The target is a YdeI/OmpD-associated family protein from Lactobacillaceae.

Target sequence: MSTAPLSSFEKNIPAVTELLAVDAELQTFFVALTPGYQREWARFIFGTKAQATKERHIEVMKTVFRAGYKSKRAYDSRPDK

Starting antibody Fv: VH: QVQLQESGPGLVKPSETLSLTCTVSGFSISNDWWHWVRQAPGKGLEWLGVILVSGFTRYNTPFTSRLTISVDTSKNQFSLKLSSVTAADTAVYYCARMPSLYFDHWGQGTLVTVSS VL: EIVLTQSPDFQSVTPKEKVTITCRASQSVNKLLHWYQQKPDQSPKLLIKHVSESASGIPSRFSGSGSGTDFTLTINSLEAEDAATYYCQQGLIMPITFGQGTKLEIK

The two are predicted to dock like this:
């Protein structure tokens, strides 16, 4: 369980890109995000200790990107679900 | 087959807005990522920005205040506007498609000269 | 921003020779390093994607290799039609960046 600041996850951004290598559309979407969004996703994935939680968070990220949202916050607040 | 073609005025006065359109044929603009890249005479390639049909854009840092990329799905086109141009903006402008973080199709390029 | 530095800037070469062009990145770019050929008055043409994968229709004499920050484009038996400028490009971090180019001329 991590409470580390966003800046400490900058180093994990390339690893998020690599996780998406099998899905070129999602990988491109992530690379196109601003660094702020990229750090938030990196913390969401790498800020957890349990491997099962990391895997769930990766699938959440993919779902959010497929829906066209740049952040989980925007996705969770989307109109009329 | 997929083809991209740039069009627009070849001469623009300093301080005015450079405006170009890329027409895509053989492929729907609603798929993939669409980019503008330029090349000053005798110089290398400079990435300007990208658009996805949803309206999602990203611009290279020096251009964030001057560059607008837009899409018109009804015409299968995307466009570039660069405001407040100077002679440093003289270049060949290319549009390009990016399927997986590389450019697999390029337009033939159009020279835009900024001169008074 | 990731800077790509190519070597050499220019090379005069003899047909049938092996030509090596290098690209050095200011930080690791994973496998997101690609190569283009640009002949005079033409648009760039994709040669190699993802370090070593040939684009469709590219002659087998073109190959790519490398890892980390150091990458190489090799032309195993140069032909006259290969006179062009060659660029590397990284896709790991926006802004997308290109090397400064390597111009090959035929002796």
């Amino acid at each position: 369980m991590s409470t580390a600041p966003l800046s400490s996850f900058e180093k994990n951004i390339p690893a998020v890109t690599e996780l998406l290598a099998v899905d070129a559309e999602l990988q491109t979407f992530f690379v196109a995000l601003t660094p702020g969004y990229q750090r938030e996703w990196a913390r969401f994935i790498f800020g957890t200790k349990a491997q099962a939680t990391k895997e769930r968070h990766i699938e959440v990220m993919k779902t959010v990107f497929r829906a066209g949202y740049k952040s989980k916050r925007a996705y969770d607040s989307r109109p009329d679900k | 087959q997929v083809q991209l073609q740039e069009s627009g005025p070849g001469l623009v006065k300093p301080s005015e807005t450079l405006s170009l359109t890329c027409t895509v044929s053989g492929f729907s603009i609603s798929n993939d990522w669409w980019h503008w890249v330029r090349q000053a005479p005798g110089k290398g390639l400079e990435w300007l920005g990208v658009i996805l049909v949803s309206g999602f854009t990203r611009y290279n840092t020096p251009f964030t205040s001057r560059l607008t990329i837009s899409v018109d799905t009804s015409k299968n086109q995307f466009s570039l506007k660069l405001s407040s141009v100077t002679a440093a903006d003289t270049a060949v402008y290319y549009c390009a498609r990016m399927p997986s973080l590389y450019f697999d199709h390029w337009g033939q390029g159009t020279l835009v000269t900024v001169s008074s | 921003e990731i800077v790509l530095t190519q070597s050499p800037d220019f090379q005069s070469v003899t047909p049938k020779e092996k030509v090596t062009i290098t690209c050095r990145a200011s930080q690791s770019v994973n496998k997101l390093l690609h190569w283009y050929q640009q002949k005079p008055d033409q648009s760039p043409k994709l040669l190699i994607k993802h370090v070593s994968e040939s684009a469709s229709g590219i002659p087998s004499r073109f190959s790519g290799s490398g890892s980390g920050t150091d990458f190489t484009l090799t032309i195993n038996s140069l032909e006259a039609e290969d006179a062009a400028t060659y660029y590397c490009q990284q896709g790991l971090i926006m802004p997308i960046t290109f090397g400064q180019g390597t111009k090959l001329e035929i002796k």

Every structure and change in binding described here is a computational prediction rather than a measurement.

The first trial pairs H:D32N with H:W33V (H: and L: mark the antibody's heavy and light chains, target residues have no prefix, and each chain is numbered sequentially). H:D32 has no stable contact with the target, while H:W33 lies against T28, F29 and A32. Together, the swaps are predicted to help binding.

H:V33 sits against A24, E25 and T28, and H:N32 grazes A24 and E25. Nearby, H:V50 picks up T28 and H:L52 picks up E25 and T28, although H:F56 and H:R58 give up some contacts. The smaller valine may let its neighbors settle onto the helix, but neither swap is tested alone. This variant becomes the parent, the design that further swaps build on.

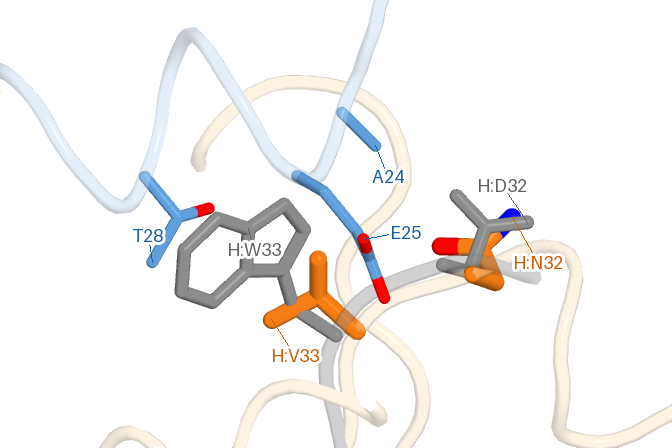
H:W33V and H:D32N near A24, E25 and T28, with the old binder laid onto the new pose, old side chains in gray, new ones in orange and target residues in blue. These views use one predicted model apiece and draw its polar contacts as dashes; the text counts only contacts that most of the models share.

Next come H:R58Y and H:S100F. H:R58 touches A32 and hydrogen-bonds to its backbone, while H:S100 brushes A21 and Q27. Compared with the parent, this binder shows a loss of predicted affinity. The tyrosine still touches A32 but lacks the hydrogen bond. The phenylalanine reaches A21, yet H:M98 loses T28 and L:L92 loses P14, so the rings seem to cost more than they add.

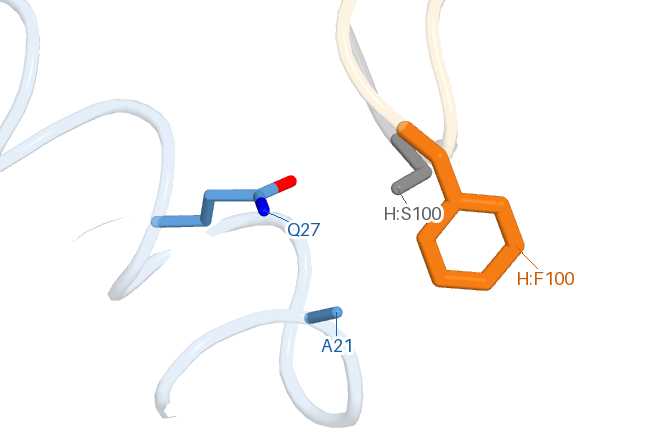
H:S100F beside target residues A21 and Q27.

H:V33K puts a lysine where valine meets A24, E25 and T28. The computed verdict is a large loss. No reliable bound structure emerges, so there are no new contacts to inspect. A long, charged side chain may fit poorly here, even with the acidic E25 nearby.

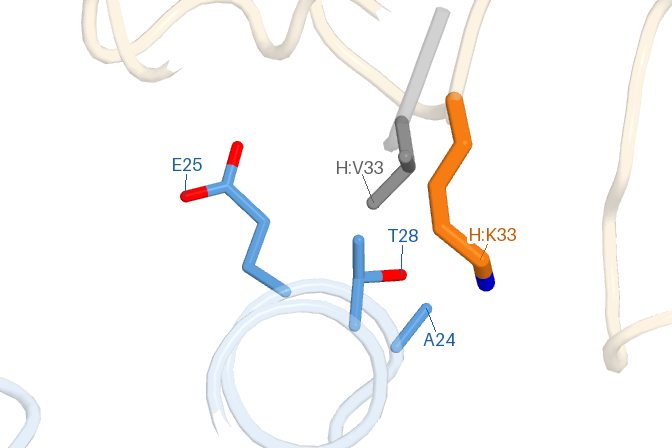
H:V33K with target residues A24, E25 and T28.

H:V50Y and H:S100M replace a valine resting on T28 and the serine skimming A21 and Q27. The pair likely disfavors complex formation, and strongly. The binder cannot be placed with confidence. Both swaps add bulk, so crowding is plausible, but either could be responsible.

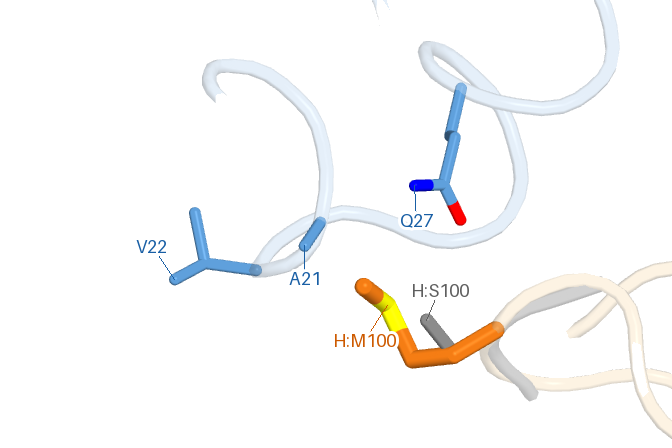
H:S100M near A21, V22 and Q27, with the variant laid onto the parent's pose.

In the light chain, L:M94F changes a methionine lying across V31 and A32. Predicted binding deteriorates versus the parent. The phenylalanine keeps V31 but trades A32 for T28, and a rigid ring may follow this surface less closely than flexible methionine does.

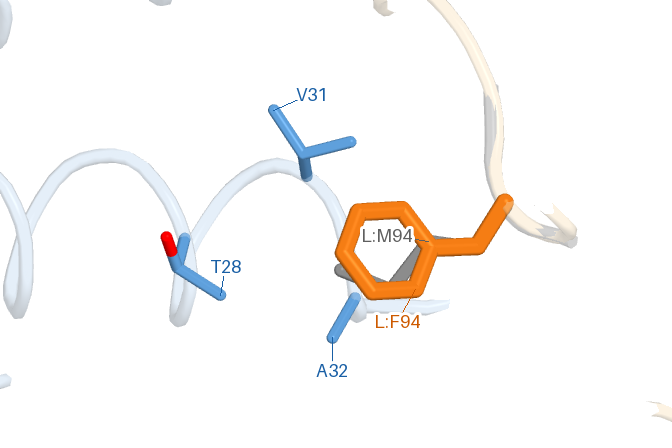
L:M94F with target residues T28, V31 and A32.

Let's talk about H:R58K with L:N30S. The arginine hydrogen-bonds to the backbone of A32, and the asparagine leans on P14. The combination is expected to help binding. Lysine and serine keep the same contacts as the residues they replace, so the contacts do not explain the gain. Both swaps carry forward into the new parent.

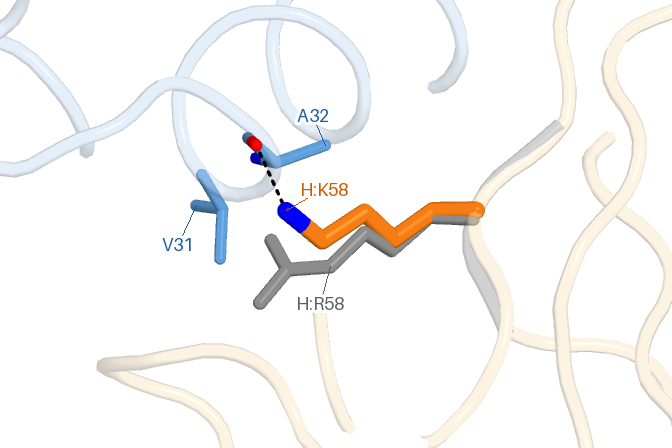
H:R58K beside target residues V31 and A32.

Another trial combines H:V50Y with L:S30I, at positions touching T28 and P14 respectively. Relative to the parent, the variant shows a large loss of computed affinity, and its bound arrangement is uncertain. Both variants with H:Y50 fare this way, which suggests too little room for a ring beside T28, though that swap is never made alone.

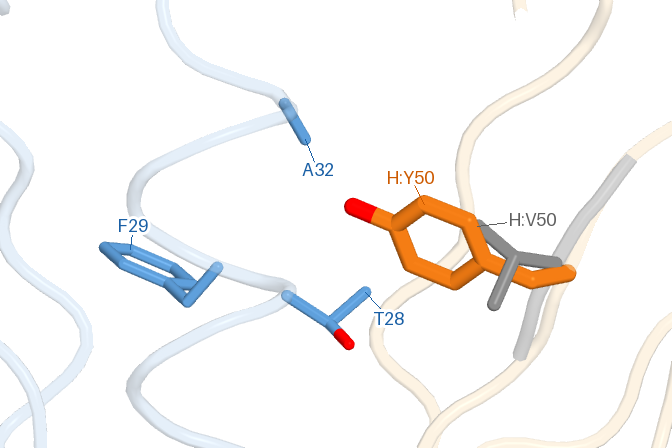
H:V50Y near T28, F29 and A32, with the variant laid onto the parent's pose.

H:V53Y enlarges a residue that only just reaches E25. The predicted verdict is roughly neutral, and the parent stays. H:Y53 makes a backbone hydrogen bond to E25. Such a bond needs no particular side chain, which may be why the ring adds little.

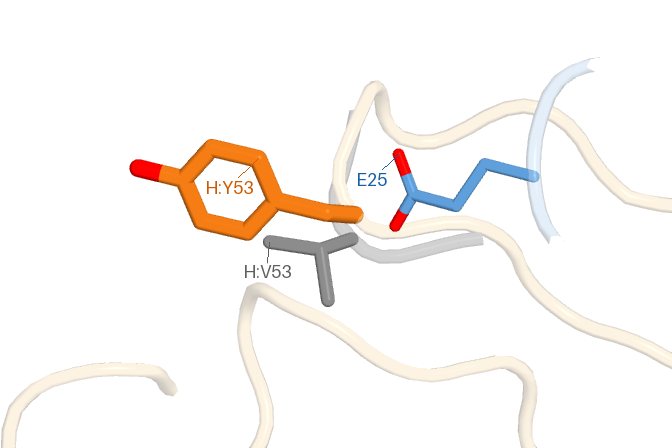
H:V53Y beside target residue E25.

H:L52A and H:F56Y alter the same loop, CDR-H2. The leucine spans E25, T28 and F29, and the phenylalanine covers F29 and A32. These swaps likely disfavor complex formation by a wide margin.

H:Y56 keeps both partners, but H:A52 reaches only E25, and H:K58 loses its hydrogen bond to A32. A new hydrogen bond from H:S54 to E25 and a contact between L:M94 and T28 do not compensate. Lost hydrophobic cover over T28 and F29 is a plausible cause, though the tyrosine may contribute.

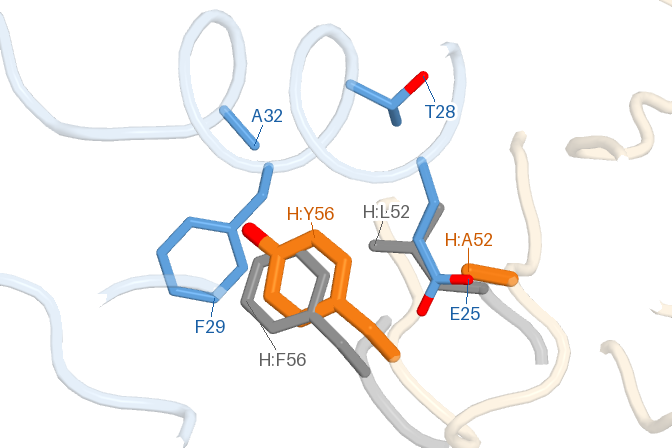
H:L52A and H:F56Y with target residues E25, T28, F29 and A32.

L:S30N restores asparagine where serine sits against P14. Modelled binding holds about steady versus the parent, which keeps its serine. Asparagine touches P14 too, and its neutral return suggests that the earlier paired gain comes mainly from H:R58K.

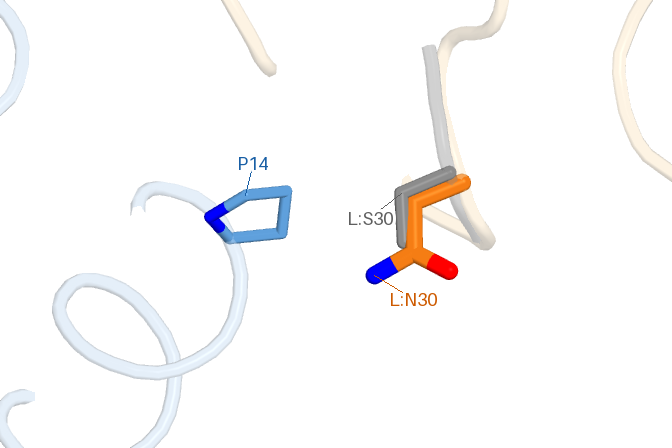
L:S30N beside target residue P14.

Now consider H:K58R with L:I93D. The lysine bonds to the backbone of A32, while the isoleucine grazes V31. The pair is predicted to hurt binding. Both new residues keep those contacts, leaving no obvious structural explanation. The result fits a preference for lysine, but placing a charged aspartate near the nonpolar V31 could also be costly.

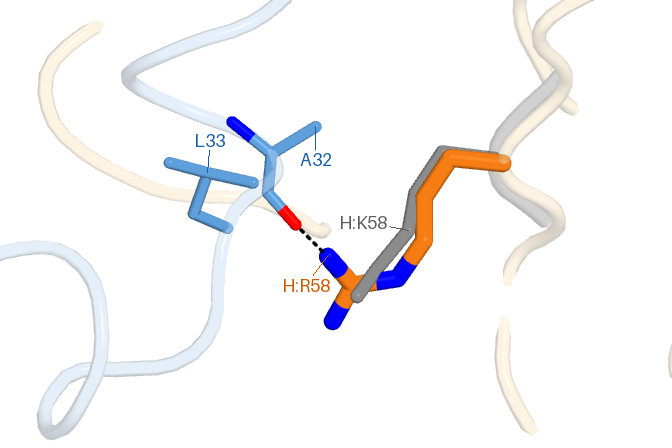
H:K58R with target residues A32 and L33.

H:P99H and L:L92P remove one proline and introduce another. H:P99 lightly touches A24 and Q27, and L:L92 rests on P14. Against the parent, this binder shows a steep drop in predicted affinity. The histidine finds no stable contact, L:P92 leaves P14 and merely brushes V31, and H:V50 loses T28. Because proline restricts the backbone, either swap could reshape its loop.

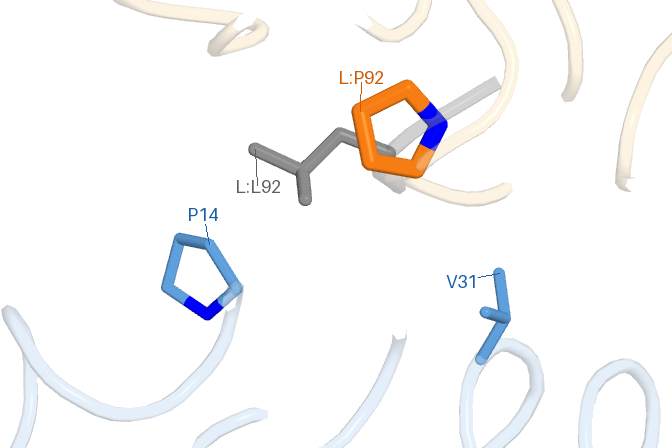
L:L92P with target residues P14 and V31.

L:M94I puts a branched side chain in place of the methionine on V31 and A32. The computed verdict is a loss. Isoleucine touches the same two residues, but the hydrogen bond from H:K58 to A32 disappears. Taken with the phenylalanine result, this suggests that the position suits a slender, flexible side chain.

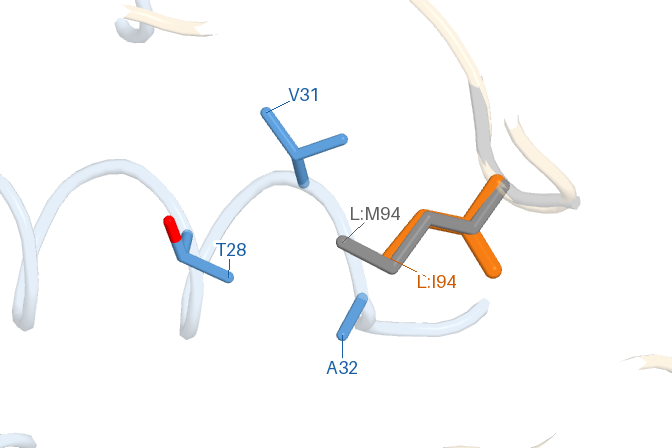
L:M94I with target residues T28, V31 and A32.

L:L32F exchanges a leucine in marginal contact with T17 for an aromatic residue. The swap likely favors complex formation. The ring lies against T17 and E18, and L:L92 also gains T17, so the larger side chain appears to fill space that leucine leaves open. This variant becomes the parent.

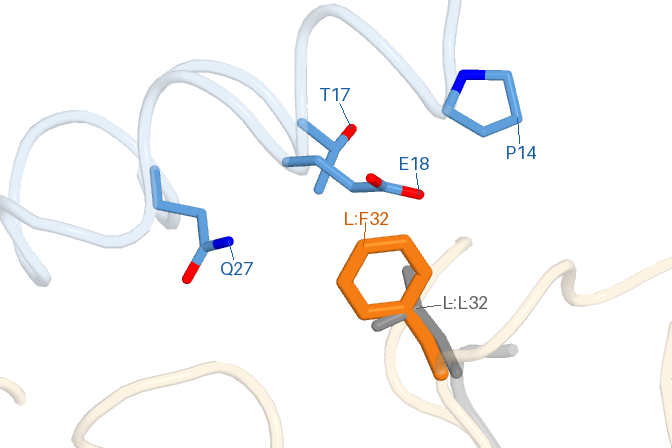
L:L32F with target residues P14, T17, E18 and Q27.

H:S100R replaces a serine that, in this parent, hydrogen-bonds to Q27. Predicted binding holds about steady, and the swap is not kept. The arginine forms a salt bridge with E18, as does L:K31, while the bond to Q27 is gone. Charged groups must shed water to pair up, so the exchange may simply break even.

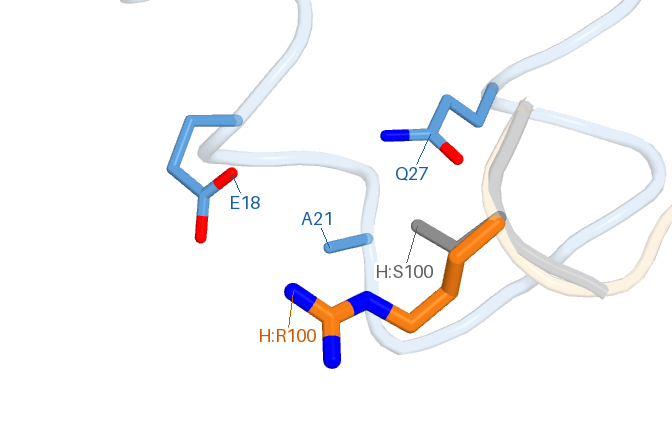
H:S100R with target residues E18, A21 and Q27.

Let's turn to H:L52I with H:F56N. The leucine contacts E25, T28 and F29, and the phenylalanine contacts F29 and A32. Together, the swaps are expected to hurt binding. Isoleucine retains all three partners, but asparagine reaches only F29, and H:K58 loses its hydrogen bond. That points toward the missing ring, although the two effects cannot be separated.

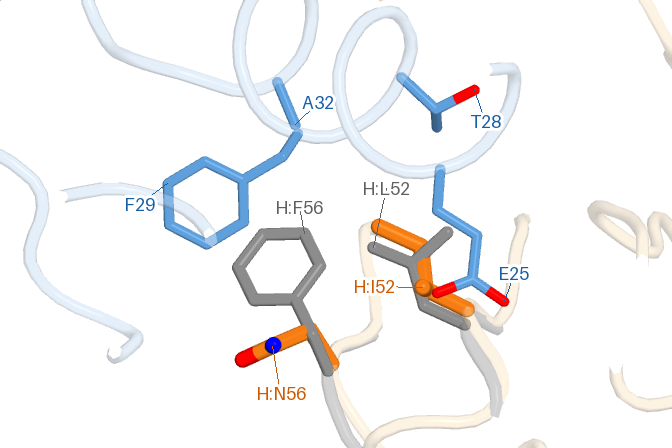
H:L52I and H:F56N with target residues E25, T28, F29 and A32.

L:G91R adds a long, charged side chain where glycine skims V31. In comparison to the parent, the binder shows a large loss of modelled affinity. The arginine hydrogen-bonds to T28 and presses against V31, but H:M98 loses T28, and the hydrogen bonds from H:K58 to A32 and H:S100 to Q27 vanish. Making room for it probably disturbs the fit of the heavy chain.

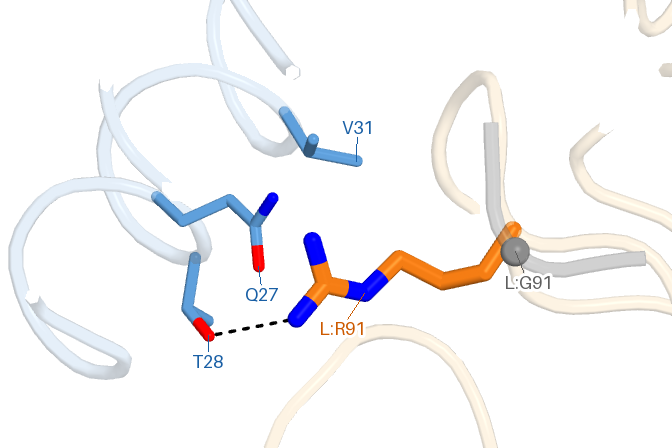
L:G91R with target residues Q27, T28 and V31.

The best design overall carries H:D32N, H:W33V, H:R58K, L:N30S and L:L32F. It is predicted to bind far better than the starting antibody, and its interface is modelled with confidence.

Final sequence: VH: QVQLQESGPGLVKPSETLSLTCTVSGFSISNNVWHWVRQAPGKGLEWLGVILVSGFTKYNTPFTSRLTISVDTSKNQFSLKLSSVTAADTAVYYCARMPSLYFDHWGQGTLVTVSS VL: EIVLTQSPDFQSVTPKEKVTITCRASQSVSKFLHWYQQKPDQSPKLLIKHVSESASGIPSRFSGSGSGTDFTLTINSLEAEDAATYYCQQGLIMPITFGQGTKLEIK

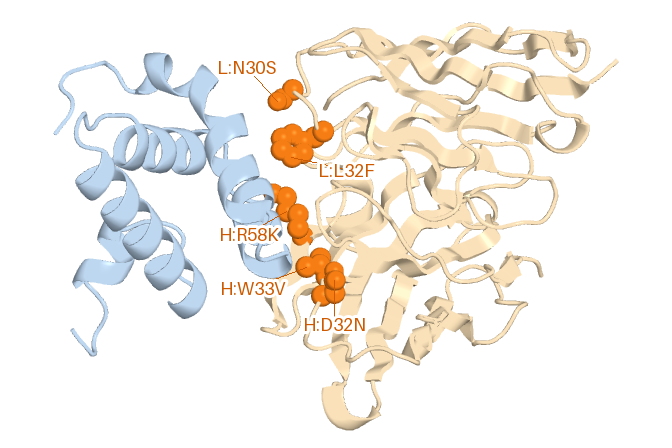
The whole final complex, with the target in pale blue, the binder in pale orange and side chains that differ from the start as orange spheres.

For this target, the predictions favor a close, mostly hydrophobic fit along the helical stretch from A24 to A32. Modest aliphatic side chains at H:V33, H:V50 and H:L52 surround T28 together with H:M98. An aromatic H:F56 covers F29 and A32, H:L101 meets Q27 and V31, and a flexible L:M94 lies across V31 and A32. Toward P14, T17 and E18, the favored arrangement is a ring at L:F32 alongside the leucine at L:L92.

Among the polar contacts, the hydrogen bond to the backbone of A32 looks most worth preserving, preferably from H:K58, since every variant seen to lose it is predicted to bind worse. There is more latitude elsewhere: H:V53 tolerates tyrosine, H:S100 tolerates arginine and L:S30 tolerates asparagine.

The predictions argue against long, charged replacements for H:V33 or L:G91, and against rings or branching at L:M94. With less certainty, because the swaps come in pairs, they also discourage enlarging H:V50, shrinking H:L52 or H:F56, and removing or adding proline at H:P99 or L:L92. A new hydrogen bond or salt bridge brings no predicted benefit here when it displaces contacts already in place.